Side-chain replacements in an antibody Fv against R07B1.6

A tyrosine on a β-strand, among small hydrophobic, polar and acidic neighbours, was the most distinctive residue of this site on R07B1.6, an uncharacterized protein from Caenorhabditis elegans.

Target sequence: MHLFFAHILAVSIVVRITDSCAATSGTTTTTIAPTTCTTCTTDLIGIVTGNDGDMTPTSAITADANGCSVITYTCERTPVVATDVVLITFYSDSQNPTDVGTENGVGTANVVMNCVNGQWVKEGIVINDVECQIIT

Starting Fv: VH: EVQLVESGGGLVQPGGSLRLSCAASGFSFDVSYMNWVRQAPGKGLEWVGQIKFKLLGYTTHYAESVKGRFTISRDDSKNSLYLQMNSLKTEDTAVYYCAREGLGAFSSIDYWGQGTTVTVSS VL: DIVMTQTPLSLSVTPGQPASISCKSSQSLLKDGRRTALNWVLQKPGQSPQRLIYEVSKRFSGVPDRFSGSGSGTDFTLKISRVEAEDVGVYYCMQNLSGYTFGQGTKLEIK

Every structure and every effect on binding described here was computed, and none was measured. Numbering runs sequentially along each chain rather than by an antibody scheme. Binder residues are marked VH or VL, and unmarked residues belong to the target. Each step was made on the parent sequence, the best design up to that point.

1. VH F106L trimmed an aromatic ring in CDR-H3 to a branched aliphatic side chain. The starting Fv had no reliable placement on the target, so the phenylalanine had no assignable partners. With this replacement, the binder was predicted to bind less strongly. Its placement remained uncertain, leaving no contacts to explain the loss.

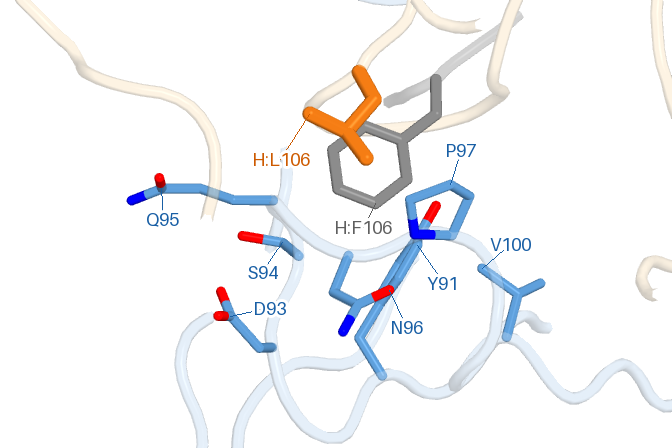
VH F106L, with the old side chain in gray, the new one in orange and target residues, including Y91, P97 and V100, in blue. Dashes in these pictures mark polar contacts in a single prediction; some don't hold up in repeat predictions, and the text doesn't count them.

2. VH S28H/A105Y with VL R35Q enlarged residues in CDR-H1 and CDR-H3 and removed a positive charge from CDR-L1, all at positions without defined partners. The modelled complex appeared less stable than that of the parent sequence. No dependable binding mode emerged, and the three effects could not be separated.

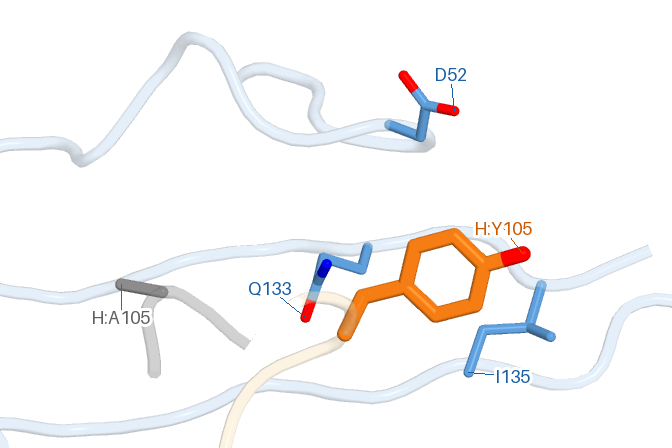
VH A105Y with target D52, Q133 and I135, the old binder superposed on the new pose.

3. VH F106S with VL F60Y/S61T put a small polar residue in CDR-H3 and made conservative changes in CDR-L2, again with no known contacts to lose. The variant was expected to roughly equal the parent sequence in binding, and was not kept. With docking still unresolved, nothing showed why serine was tolerated in this company when leucine alone had not been.

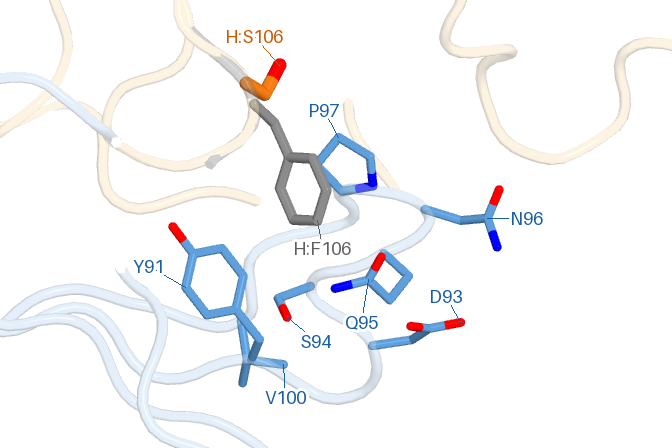
VH F106S with target Y91, N96, P97 and V100.

4. VH A105M with VL S98N introduced a flexible hydrophobe in CDR-H3 and an amide in CDR-L3, replacing small residues whose partners were unknown. Predicted affinity for the target worsened. The Fv still had no convincing orientation from which to read a cause.

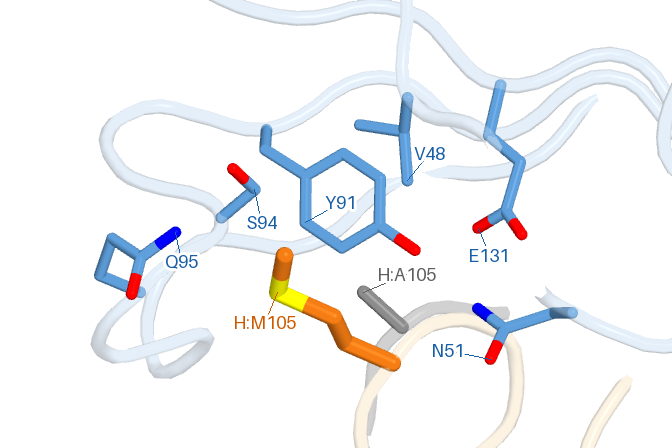
VH A105M with target V48, N51, Y91 and E131.

5. VH L55Y/D110V placed an aromatic ring in CDR-H2 and removed an acid from CDR-H3, where neither old residue had an established contact. Following these replacements, the binder was predicted to bind less tightly. Its position stayed ambiguous, and the starting Fv remained the parent sequence.

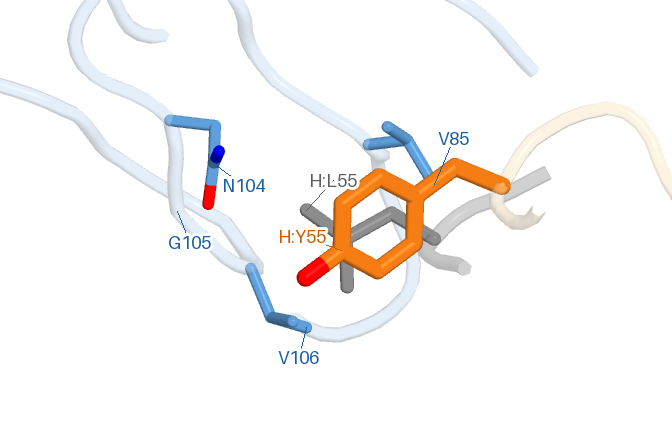
VH L55Y with target V85, N104, G105 and V106.

6. VH L103H/A105R/F106L made the still unplaced CDR-H3 more polar. So edited, the binder was predicted to bind more strongly, and it became the parent sequence. It now had a defined pose, in which VH H103 brushed T89, Y91 and Q133, while VH R105 and VH L106 made no consistent contact. Such light contacts hardly explained the gain, and no single replacement could take the credit.

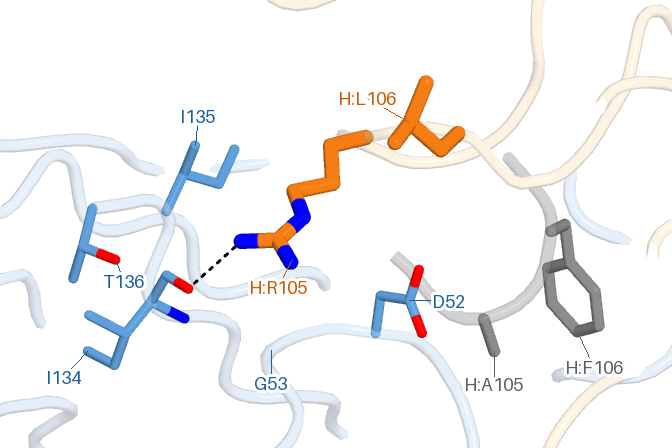
VH A105R/F106L with target D52, G53 and I135, the old binder superposed on the new pose.

7. VH S28Q/V31Y came with VL R35S. VH S28 had grazed G101 and T102, VH V31 had rested against L87, T102 and N104, and VL R35 had lain against N51 and formed a salt bridge with D52. The modelled complex appeared far less stable than that of the parent sequence. The defined pose was lost, perhaps through crowding at the valine's position, removal of the salt bridge, or both.

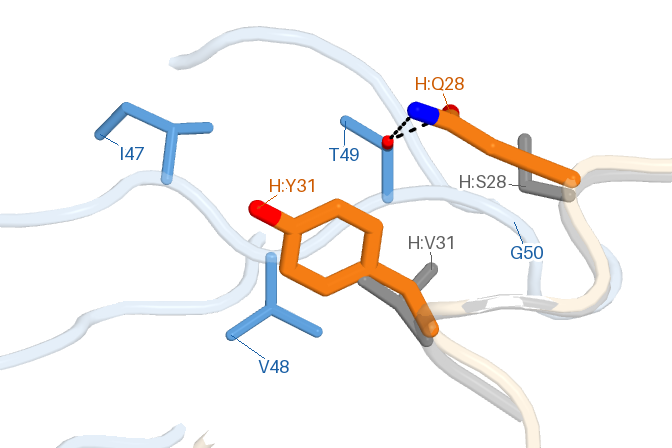
VH S28Q/V31Y with target I47, V48, T49 and G50, the old binder superposed on the new pose.

8. VH L56P/R105A came with VL G99L. Of the old residues, only VH L56 had steady partners, V85 and I135. The variant was expected to fall short of the parent sequence in binding. It could not be placed reliably. Proline may have cost a hydrophobic contact and distorted CDR-H2, although its effect was not isolated.

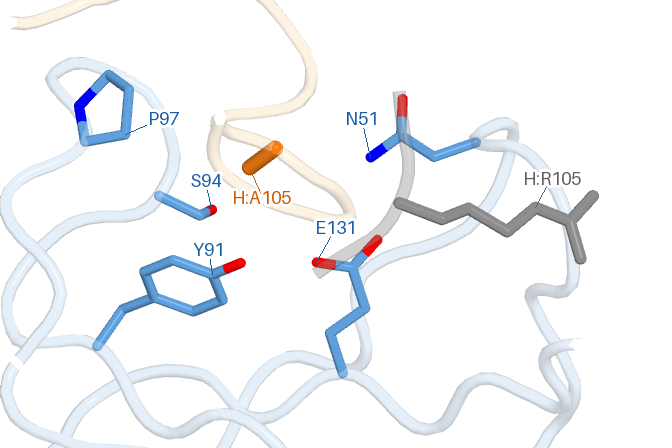
VH R105A with target Y91, P97 and E131, the old binder superposed on the new pose.

9. VH D110N turned an aspartate that had just reached P97 into a neutral amide of similar shape. Predicted affinity improved greatly, and the replacement was carried forward. VH N110 had no steady target contact, but VH L106 now lay against D99. Removing a negative charge probably eased the approach of CDR-H3 to this acidic residue. Valine had also removed that charge in step 5, but with a different shape, a second replacement and the original loop.

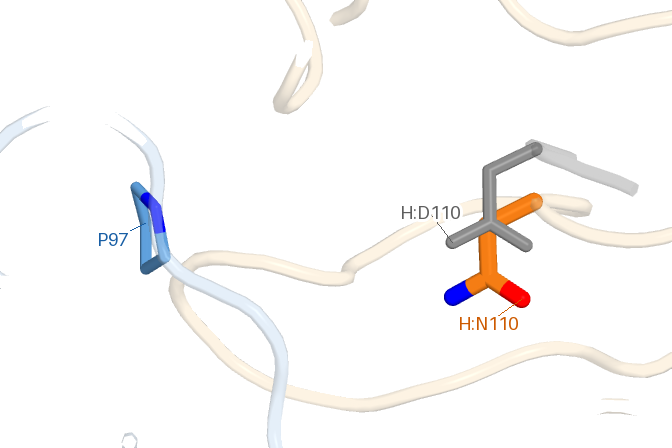
VH D110N with target P97.

10. VH S28Y/R105A replaced a serine that hydrogen-bonded to the T102 backbone and an arginine that by now lay across V48, Y91 and P97, its backbone bonded to E131. Following these replacements, the binder was predicted to bind more tightly, and it became the parent sequence. VH Y28 covered F90, G101, T102 and E123 and hydrogen-bonded to E123. VH A105 sat against Y91, with its backbone bonded to both Y91 and E131. The broad ring and a closer-fitting CDR-H3 may each have helped.

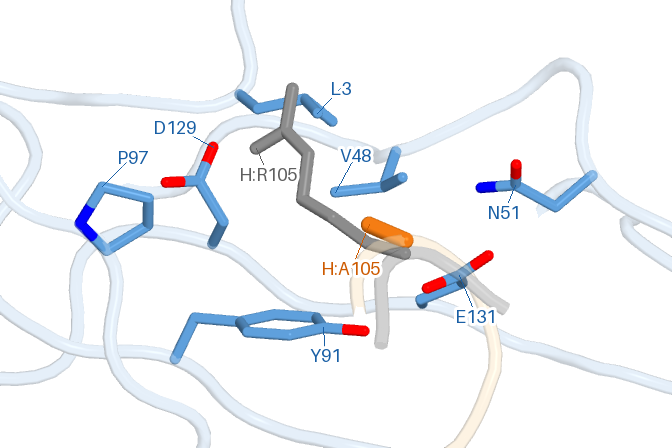
VH R105A with target V48, Y91, P97 and E131.

11. VH L55I/R100N/H103L altered CDR-H2 and CDR-H3. VH L55 had contacted V85, N104, G105 and V106, and VH R100 had formed a salt bridge with D99. VH H103 had leaned on L87 and T102, its backbone bonded to Y91. The variant was expected to fall far short of the parent sequence in binding. No trustworthy pose remained. Loss of the charge pair was a plausible cause, but either of the other replacements could have contributed.

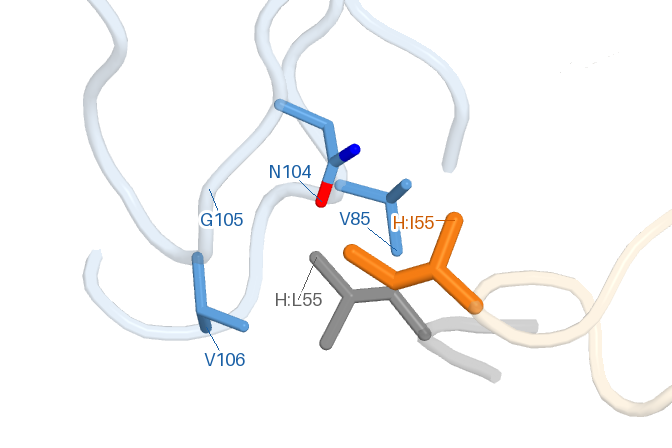
VH L55I with target V85, N104, G105 and V106.

12. VH Y28T exchanged the ring spanning F90, G101, T102 and E123 for a short hydroxyl-bearing side chain. The modelled complex appeared far less stable than that of the parent sequence. Threonine kept G101 and T102 and bonded to the T102 backbone, but reached neither F90 nor E123. VH R100 and VH L106 also lost their hold on D99, while VH Y111 picked up T98. This single replacement suggested that the tyrosine's reach mattered, and that a hydroxyl alone was insufficient.

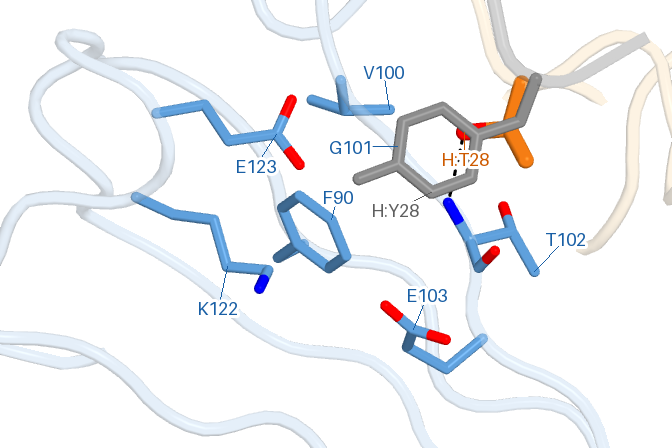
VH Y28T with target F90, G101, T102 and E123.

13. VL K31H replaced a CDR-L1 lysine that lay against D52 in a salt bridge. Predicted affinity worsened sharply. The Fv no longer docked in a dependable way, presumably because histidine, shorter and mostly uncharged at neutral pH, could not maintain that pairing.

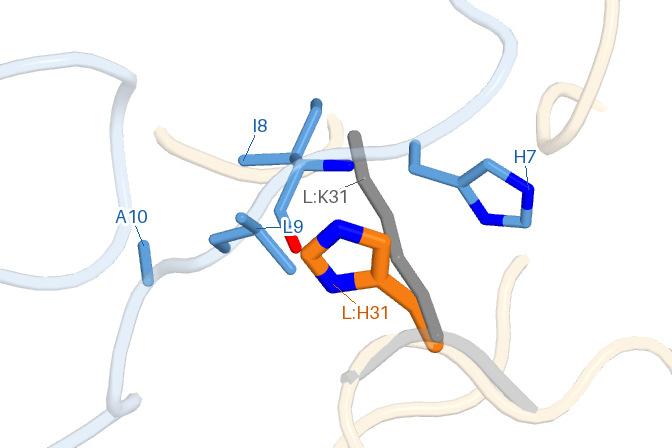
VL K31H with target H7, I8, L9 and A10, the old binder superposed on the new pose.

14. VL Y54W enlarged a framework aromatic that had skimmed P97. Following this replacement, the binder was predicted to bind about as tightly as the parent sequence, which was retained. Tryptophan settled onto P97, and CDR-H1 picked up target residues M1 and H2. These gains were apparently offset by losses, including the VH R100 salt bridge to D99 and the VH F53 contact with V85.

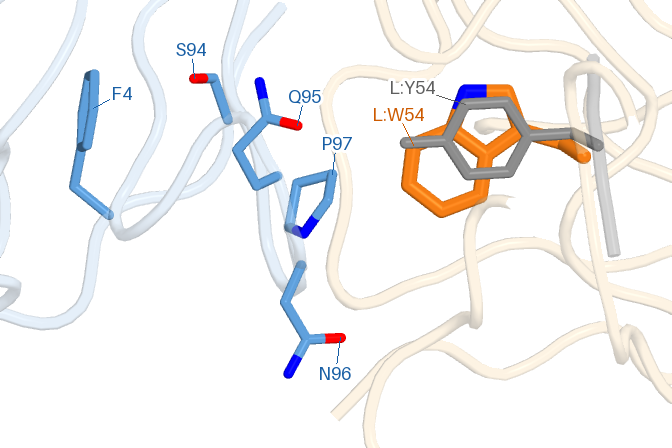
VL Y54W with target Q95, N96 and P97.

15. VH F53Y added a hydroxyl to a CDR-H2 ring seated on V85 and L87. With this replacement, the binder was predicted to bind less strongly. Tyrosine kept L87 but lost V85, and new polar contacts from VL, including a salt bridge between VL R34 and D52, did not compensate. The hydroxyl was probably a poor match for this aliphatic patch.

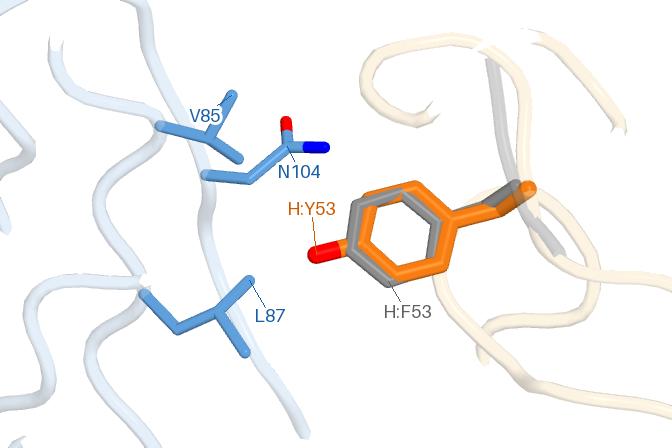
VH F53Y with target V85, L87 and N104.

16. VH Y28S came with VL R35K. The tyrosine had reached F90 and E123, while the arginine had bonded to the G50 backbone, touched N51 and paired with D52. The modelled complex appeared less stable than that of the parent sequence. Serine only grazed G101 and T102. Lysine contacted G50 and bonded to N51 but made no salt bridge, and VH R100 lost its bridge to D99. Either replacement could have accounted for the decline.

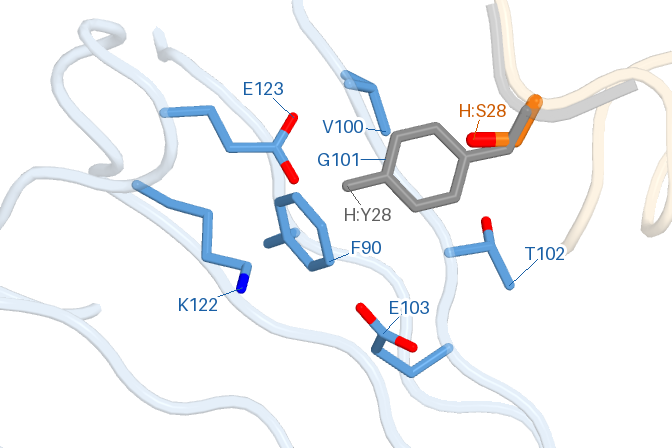
VH Y28S with target F90, G101, T102 and E123.

17. VH Y28T with VL D32S/R35K changed the same tyrosine and arginine, along with an aspartate lying close to the like-charged D52. The variant was expected to fall short of the parent sequence in binding. VH T28 met only G101 and the T102 backbone, VL S32 brushed D52, and VL K35 rested on G50. Any relief of repulsion was seemingly outweighed by loss of the ring and of the D52 salt bridges, including that from VL K31. The contacts did not explain why the drop was milder than with VH Y28T alone.

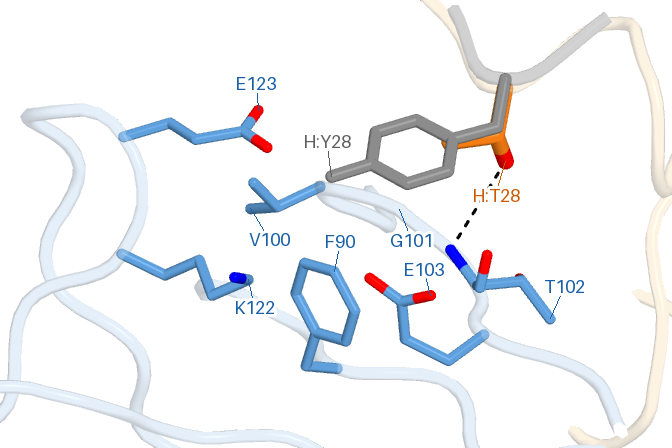
VH Y28T with target F90, G101, T102 and E123.

18. VH L106F with VL L97Y enlarged a leucine lying on Y91, T98 and D99 and another, in CDR-L3, without a steady partner. Predicted affinity worsened greatly. VH F106 kept those neighbours and added P97, while VL Y97 made no lasting contact. Elsewhere, new hydrogen bonds formed, but VH Y28 lost T102, VH F53 lost V85 and the VH G104 backbone lost Q133. Added bulk may have shifted the Fv, though phenylalanine could not be singled out, having outperformed leucine in step 1.

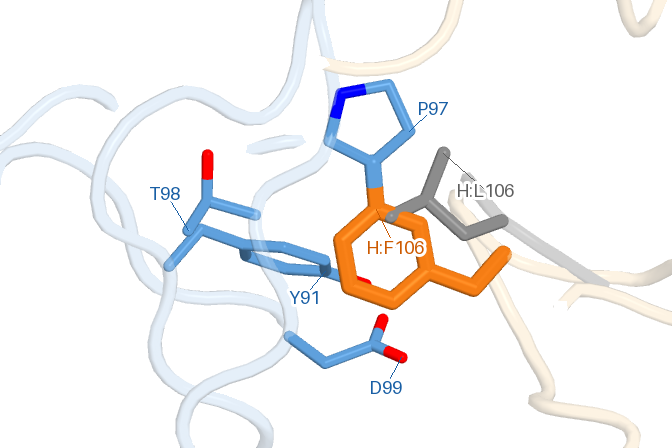
VH L106F with target Y91, P97, T98 and D99.

19. VH Y28K with VL Y54D put charges in place of the tyrosine that reached F90 and E123 and the one that skimmed P97. Following these replacements, the binder was predicted to bind far less tightly. VH K28 bonded to the T102 backbone and paired with E103, while VL D54 found no steady partner. VH F53 lost V85, and VH L55 lost G105 and V106. The new salt bridge probably could not replace the ring, and another acid facing an acidic site may have added to the cost.

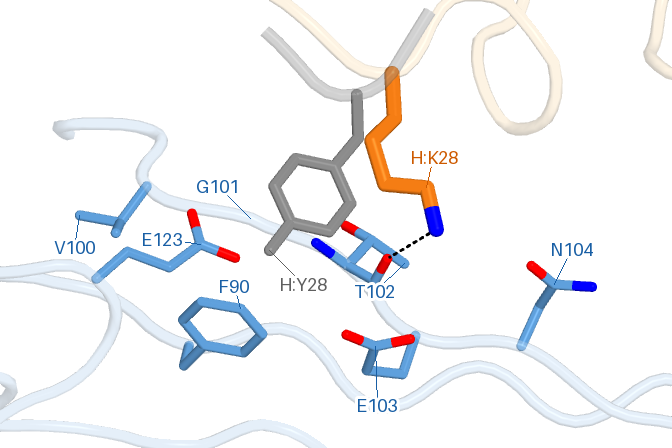
VH Y28K with target F90, T102, E103 and E123.

The best design was the one from step 10, predicted to bind far better than the start. It carried VH S28Y/L103H/F106L/D110N, with VH A105 restored and VL unchanged.

Final Fv: VH: EVQLVESGGGLVQPGGSLRLSCAASGFYFDVSYMNWVRQAPGKGLEWVGQIKFKLLGYTTHYAESVKGRFTISRDDSKNSLYLQMNSLKTEDTAVYYCAREGHGALSSINYWGQGTTVTVSS VL: DIVMTQTPLSLSVTPGQPASISCKSSQSLLKDGRRTALNWVLQKPGQSPQRLIYEVSKRFSGVPDRFSGSGSGTDFTLKISRVEAEDVGVYYCMQNLSGYTFGQGTKLEIK

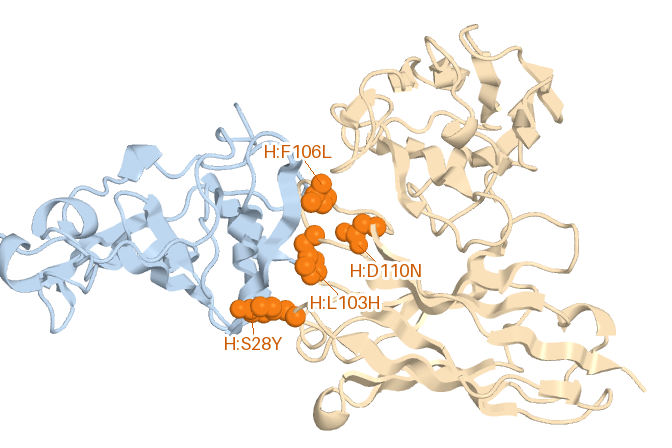
The whole final complex, with the target in pale blue, the binder in pale orange and the side chains that differ from the start as orange spheres.

Against this target, the predictions favored a tyrosine at VH 28, long enough to cover F90 and hydrogen-bond to E123. They favored nonpolar side chains, VH V31, VH F53, VH L55 and VH L56, over the patch formed by V85, L87, V106 and I135. In the preferred CDR-H3, the backbone of VH H103, VH G104 and VH A105 bonded to Y91, Q133 and E131, VH L106 lay against Y91, and VH 110 was a neutral amide. The target's acids were best met by long basic side chains, VH R100 at D99 and both VL K31 and VL R35 at D52.

The predictions disfavored a short side chain at VH 28, a hydroxyl on the ring at VH 53, an acid at VH 110 and histidine at VL 31. Less certainly, because the replacements came in groups, they also argued against extra bulk at VH 31 or VH 106 in the docked Fv, and against giving up the arginine at VH 100 or VL 35.